Interviewer: Which surface does this binder cover on its target, the Escherichia coli anti-adapter protein IraM?

Designer: A patch of strands and adjoining loops, with many hydrophobic side chains and some exposed backbone. The 94-residue minibinder lays its second and fourth helices across it. All structures and outcomes here come from computation, with nothing measured in an experiment.

Interviewer: The target sequence is: MKWIVIDTIIQPSCGISFSAIWGNMKMIIWYQSTIFLPPGSIFTPVKSGIILKDKEYPITIYNIAPFNKDLWSLLKSSQGCPP

The starting binder is: SFKFKGIDPFNMSIEEAKELVEELIEFAKKYGKNLSFSEKLALQSLLFRTLRAIMIKSGKLDKKLIKKVAKILEEYLGFSGAAMEIFMEAMASQ

The predicted pose of the binder on its target:
């Protein structure tokens, strides 16, 4: 199953990235920012991370939620780490 | 502070992680509707990360346990269980 990154924000103060993604539904994922996922990236979720450009990257996903405009705006304006 | 702060599910056995899921389910049933939004997010995060740890360590998706957690998210925490189910299934399909 292919998923598409719509937008990504990085919170360097805590090393967490937030990506709005679209696959079977539009979601927000929180994850450790070991790699940058620019808008337009196409990836496949796997148990320990993602496959991007035919390579597996282990990423730690901390949380997931359905996309919500108000939540996304809050994350964009936040200086702190989400739970 | 949140009761479960500092827990890392990858530092426990599969059996300990399954026990943690059940403990978190009971916590959600008892206290979930009275938690703050931030506390609800923290609880959802720990449930999700624990289910993911179980899947990684066992190599398989426990659909029954995931559906049980999804119902708890919906009934007690006010989150969509479908997002978690869909993404967990997508991760497992490879």
């Amino acid at each position: 199953m292919k998923w598409i990154v719509i937008d990504t924000i990085i919170q360097p103060s805590c090393g967490i990235s937030f990506s709005a993604i679209w696959g079977n539904m539009k979601m927000i994922i929180w994850y450790q920012s070991t790699i940058f996922l620019p808008p337009g990236s196409i990836f496949t979720p796997v148990k320990s991370g993602i496959i991007l450009k035919d390579k597996e990257y282990p990423i730690t996903i901390y949380n997931i939620a359905p996309f919500n405009k108000d939540l996304w705006s809050l994350l964009k304006s936040s200086q702190g780490c989400p739970p | 502070s949140f009761k479960f702060k500092g827990i890392d599910p990858f530092n426990m056995s599969i059996e300990e992680a399954k026990e943690l899921v059940e403990e978190l389910i009971e916590f959600a049933k008892k206290y979930g509707k009275n938690l703050s939004f931030s506390e609800k997010l923290a609880l959802q995060s720990l449930l999700f990360r624990t289910l993911r740890a179980i899947m990684i360590k066992s190599g398989k998706l426990d659909k029954k346990l995931i559906k049980k957690v999804a119902k708890i998210l919906e009934e007690y925490l006010g989150f969509s269980g479908a997002a978690m189910e869909i993404f967990m299934e997508a991760m497992a399909s490879q």

Each variant is compared with the baseline, the best design so far. Would L to F at position 41 with Q to L at position 44 outcompete the start?

Designer: In the binder's second helix, L41 touches target P83 and hydrogen-bonds through its backbone to N63, while Q44 bonds to target N63 and the I64 backbone. The variant is predicted to lose heavily, with no reliable pose. Leucine cannot make glutamine's side-chain hydrogen bonds, though the bulkier phenylalanine may also matter.

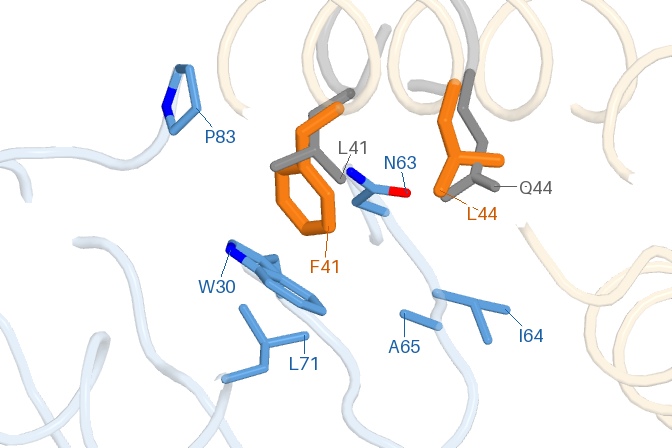
L to F at position 41 and Q to L at position 44 near target N63, I64 and P83, with old side chains gray, new ones orange and target residues blue. The close-ups each come from a single predicted structure, whose polar contacts are dashed; the text follows the consensus of the predictions, so the two can differ.

Interviewer: Would F to I at position 48 with A to N at position 83 strengthen the grip?

Designer: Binder F48 lies along target I61 through I64, and A83, in the fourth helix, meets target M25 and P66. The predicted grip is far weaker, and the binder's placement becomes uncertain. Losing the ring or putting a polar amide against nonpolar neighbours could each be responsible.

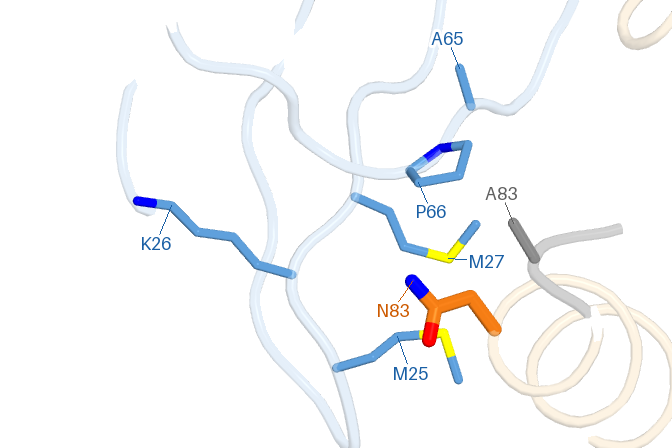
A to N at position 83, near target M25 and P66.

Interviewer: Is R to A at position 49 with R to S at position 52 a gain-of-binding variant?

Designer: Binder R49 rests on target Y62, and R52 hydrogen-bonds to the target backbone at K47, S48 and I59. A large loss is predicted. No dependable pose emerges, perhaps because the short replacements cannot reach those partners.

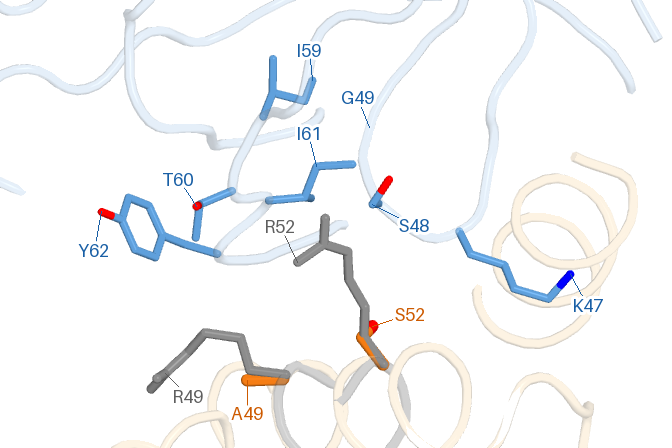
R to A at position 49 and R to S at position 52, overlaid on the baseline pose near target K47, S48, I59 and Y62.

Interviewer: Would Q to F at position 44, K to W at position 60 and A to F at position 90 beat the baseline?

Designer: Binder Q44 bonds to target N63 and I64, the binder's loop residue K60 has no steady contact, and A90 sits against target W3 and P45. Plausibly it would lose, by the prediction. Its placement is unresolved, so lost hydrogen bonds and crowding are only possible explanations.

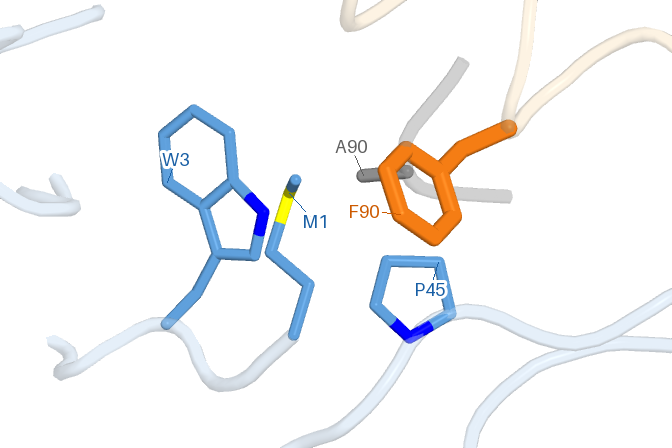
A to F at position 90, near target M1, W3 and P45.

Interviewer: Would F to L at position 48 alone tighten the hold?

Designer: That ring covers target I61, Y62, N63 and I64. The modelled hold weakens, and no convincing pose remains. Leucine is still hydrophobic, which suggests that the ring's size and flatness matter.

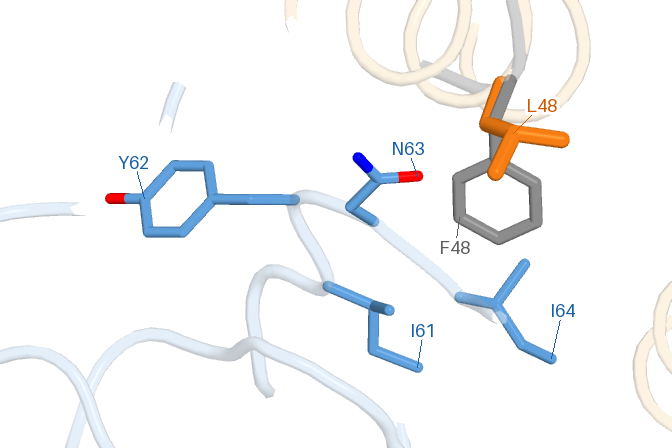
F to L at position 48, overlaid on the baseline pose beside target I61 through I64.

Interviewer: Should R to Y at position 52 count as a gain of binding?

Designer: The arginine bonds to the target backbone at K47, S48 and I59. Yes, a large gain is predicted, and this becomes the baseline. Tyrosine keeps only the K47 bond. Elsewhere, binder F37, Q44 and A83 gain packing against target L74, N63 and A65 respectively, while binder M91 loses its backbone bond to K47. The ring may let the whole binder seat better.

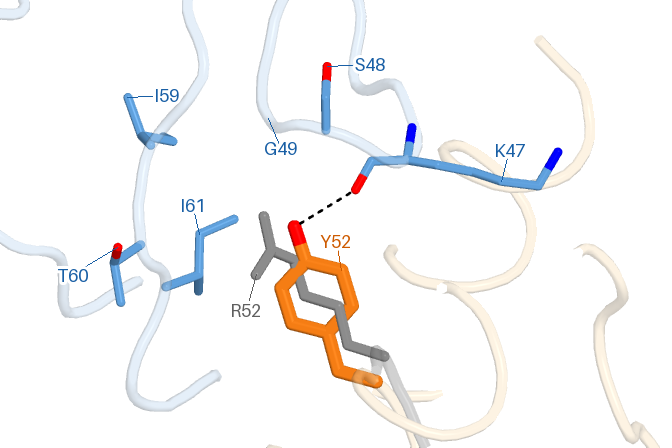
R to Y at position 52, near target K47, S48 and I59.

Interviewer: Would A to G at position 90 outcompete this new baseline?

Designer: The alanine touches target W3 and P45. The variant is expected to lose badly, and it cannot be placed reliably. In this background, losing the methyl group may cost packing or helix stability.

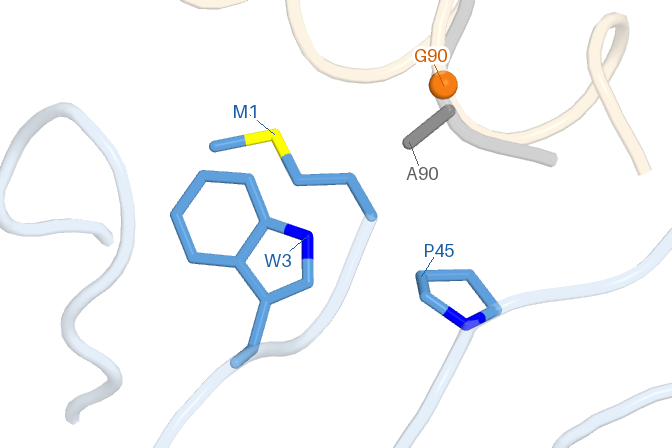
A to G at position 90, near target W3 and P45.

Interviewer: Would L to V at position 41 with S to I at position 80 improve the grip?

Designer: Binder L41 rests on target P83, and S80, in a binder loop, grazes target P66. The computed grip weakens sharply. V41 only brushes target W30, N63 and P83, while I80 settles against target M25 and P66. Binder A42, Q44 and A83 lose packing, despite new backbone bonds to target K47 elsewhere. Either mutation could be shifting the binder unfavorably.

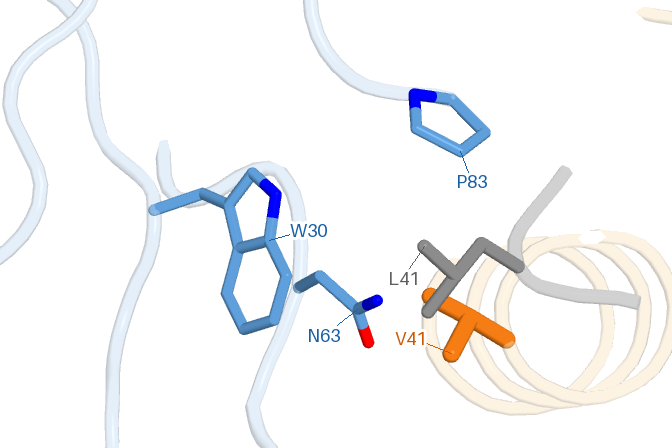
L to V at position 41, near target W30, N63 and P83.

Interviewer: Does A to G at position 53 with F to Y at position 87 gain binding?

Designer: Binder A53 has no steady target contact, while F87 nestles among target W3, I21, M27, I29, P45, I61 and I64. Yes, predicted binding improves, and both mutations join the baseline. Y87 keeps the same partners and G53 still has none, so the contacts don't explain the gain or assign it to either mutation.

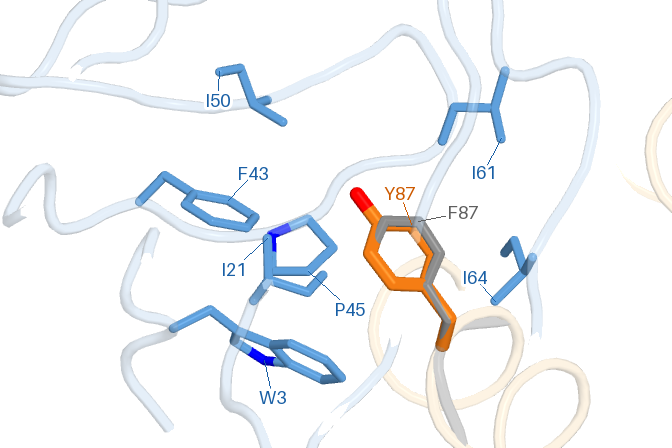
F to Y at position 87, among target W3, I21, P45, I61 and I64.

Interviewer: Would Y to L at position 87 win against that baseline?

Designer: The tyrosine occupies that same hydrophobic pocket. The prediction has leucine losing by a wide margin, without a settled pose. It is probably too small to span the pocket as a ring does.

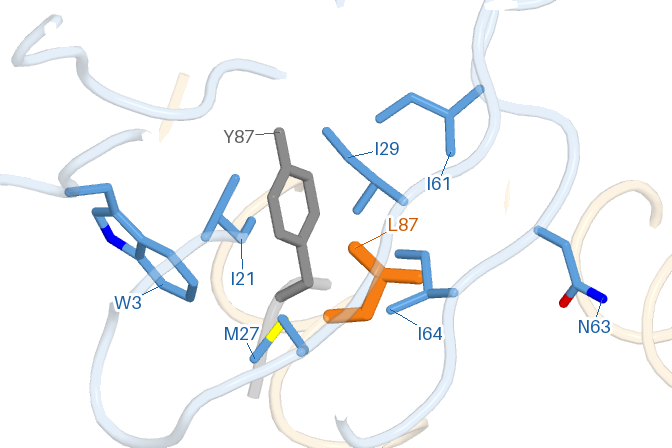
Y to L at position 87, overlaid on the baseline pose among target W3, I21, M27 and I64.

Interviewer: Would A in place of F at position 48 strengthen binding?

Designer: Binder F48 still lies over target I61 through I64. No, predicted binding is much weaker. There is no trustworthy pose, but a methyl group presumably leaves most of that strand surface uncovered.

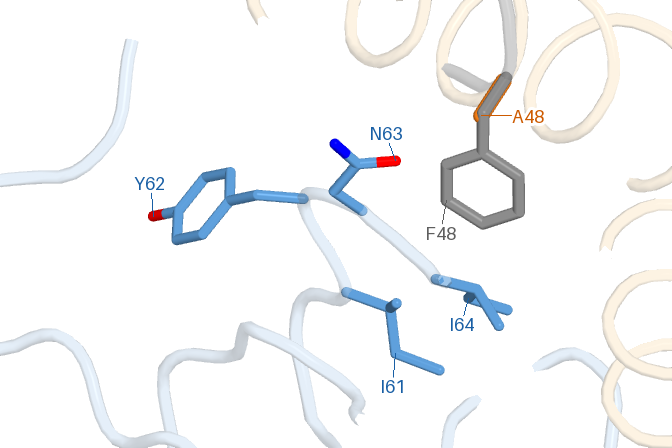
F to A at position 48, overlaid on the baseline pose beside target I61 through I64.

Interviewer: Is there a gain from S to Q at position 45, R to W at position 49 and Y to M at position 87?

Designer: Binder S45 bonds to the target's Y62 backbone and touches N63, R49 leans on Y62, and Y87 fills the pocket. The computed loss is large, and the docking is uncertain. Removing the ring fits the leucine result at 87, but the two bulkier residues might also clash.

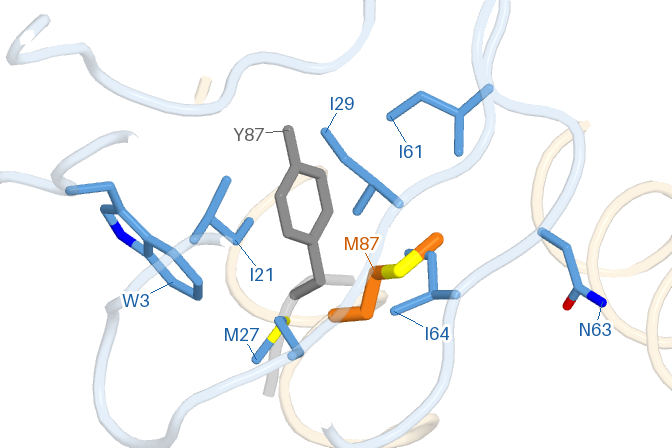
Y to M at position 87, overlaid on the baseline pose among target W3, M27, I29 and I61.

Interviewer: Would Q to N at position 44 with A to G at position 90 outcompete the baseline?

Designer: Binder Q44 touches target N63 and bonds to the I64 backbone, while A90 meets target W3 and P45. Plausibly not; they look evenly matched in the prediction, so the baseline stays. N44 hydrogen-bonds to both partners, and the binder backbone at 41 and 45 gains bonds to N63. G90 only skims P45. Glycine alone is costly in the earlier background, so N44 may compensate, or the baseline's G53 and Y87 may change its effect.

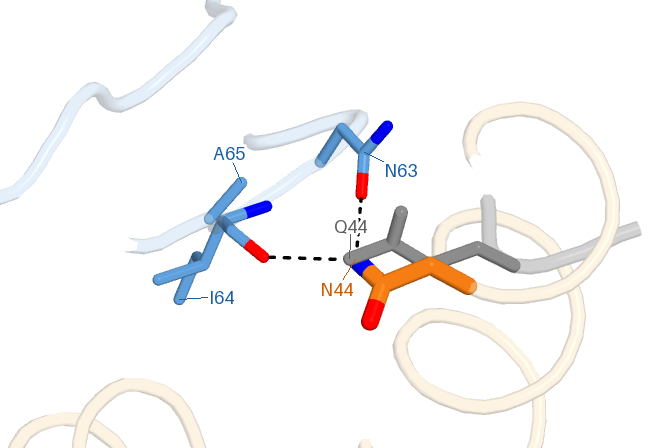
Q to N at position 44, near target N63, I64 and A65.

Interviewer: Would A to Y at position 90 firm up the grip?

Designer: The alanine lies against target W3 and P45. No, the modelled grip weakens. Tyrosine keeps both and reaches target M1, but binder A83, I86 and Y87 lose contact with target M25, W3 and I21 respectively. The large ring may prop the fourth helix away.

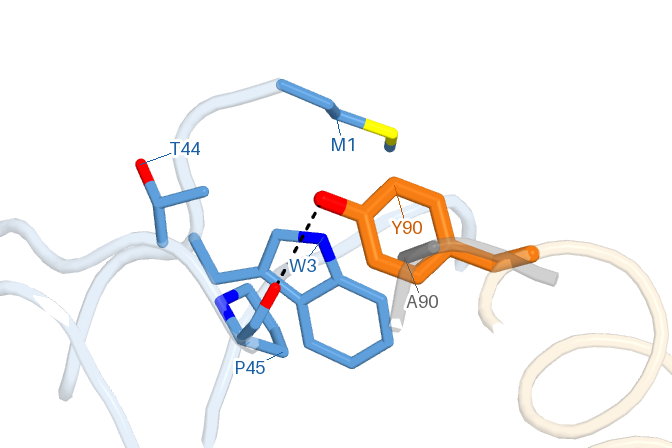
A to Y at position 90, near target M1, W3 and P45.

Interviewer: Do L to I at position 41, Q to N at position 44 and I to L at position 56 make a gain-of-binding variant?

Designer: Binder L41 touches target P83, Q44 engages target N63 and I64, and I56 rests on target K47. Yes, a gain is predicted, and all three carry forward. I41 and L56 keep those contacts, and N44 hydrogen-bonds to N63 and the I64 backbone. The binder backbone at 41 and 45 also bonds to N63, though A83 loses target A65. Richer bonding around N63 may explain the gain, but no mutation is isolated.

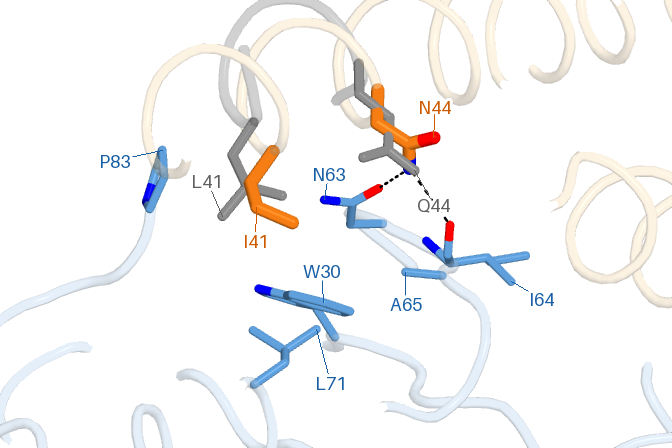
L to I at position 41 and Q to N at position 44, near target N63, I64 and P83.

Interviewer: Would F to R at position 48 with G to Q at position 59 outcompete the updated baseline?

Designer: Binder F48 covers target I61 through I64, and G59, in a binder loop, just grazes target K47. It is predicted to fall far behind, with no clear pose. A flexible, charged arginine is probably a poor substitute for the ring, though replacing the loop glycine could contribute.

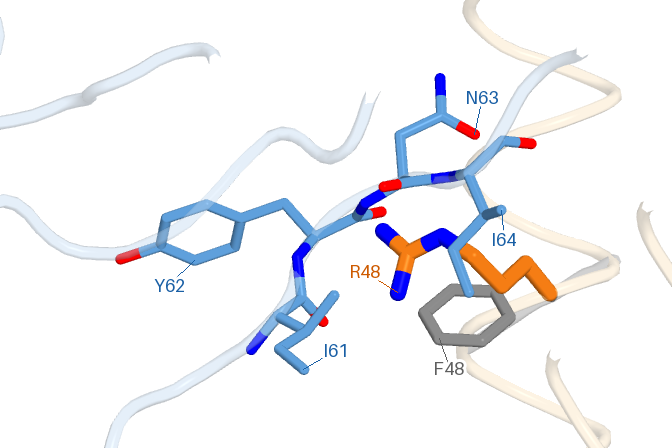
F to R at position 48, overlaid on the baseline pose beside target I61 through I64.

Interviewer: Would M to V at position 91 strengthen the hold?

Designer: The methionine contacts target P45, V46 and K47. Predicted binding stays roughly where it is, so the baseline keeps M91. Valine reaches the same residues, and contacts gained and lost elsewhere may cancel out.

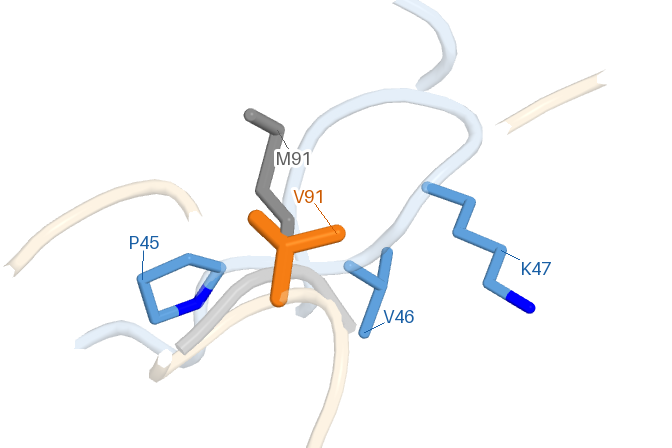
M to V at position 91, near target P45, V46 and K47.

Interviewer: Should A to G at position 83, I to L at position 86 and M to F at position 91 be considered a gain?

Designer: Binder A83 meets target M25, M27 and P66; I86 meets target W3, N24, M25 and M27; and M91 meets target P45 through K47. No, the expected loss is large. G83 makes only glancing contact, L86 trades target M25 and M27 for M1, and F91 keeps its partners. Binder Y87 also loses M27. Poorer coverage of those methionines is a plausible cause, though the mutations can't be separated.

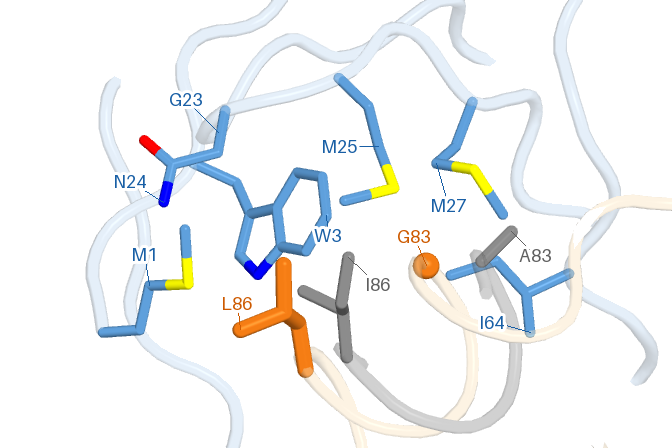
I to L at position 86 and A to G at position 83, near target W3, N24, M25 and M27.

Interviewer: Which design comes out best overall?

Designer: The one carrying I41, N44, Y52, G53, L56 and Y87. It is predicted to bind far better than the start, with a confidently modelled interface.

Its sequence is: SFKFKGIDPFNMSIEEAKELVEELIEFAKKYGKNLSFSEKIALNSLLFRTLYGIMLKSGKLDKKLIKKVAKILEEYLGFSGAAMEIYMEAMASQ

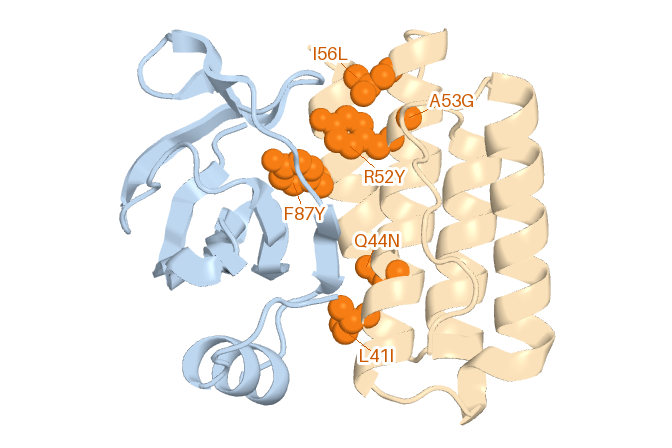
The final complex, with the target pale blue, the binder pale orange and side chains that differ from the start as orange spheres.

Interviewer: What does this target want from a binder?

Designer: The predictions favor two aromatic anchors: phenylalanine at binder position 48 over the target's I61 to I64 strand, and tyrosine or phenylalanine at 87 in the hydrophobic pocket. Tyrosine at 52, beside target K47, gives the clearest single improvement. They also favor an amide at 44 that can bond to target N63 and the I64 backbone, with leucine or isoleucine at 41 against target P83.

Along the binder's fourth helix, they favor a close nonpolar fit: alanine at 83 and 90, isoleucine at 86, and methionine or valine at 91. The evidence at 41, 44, 83 and 86 comes only from combined mutations. The predictions argue against nonaromatic replacements at 48 or 87, shortening 49 and 52 together, and large rings at 90, where glycine is also a risk depending on the rest of the sequence.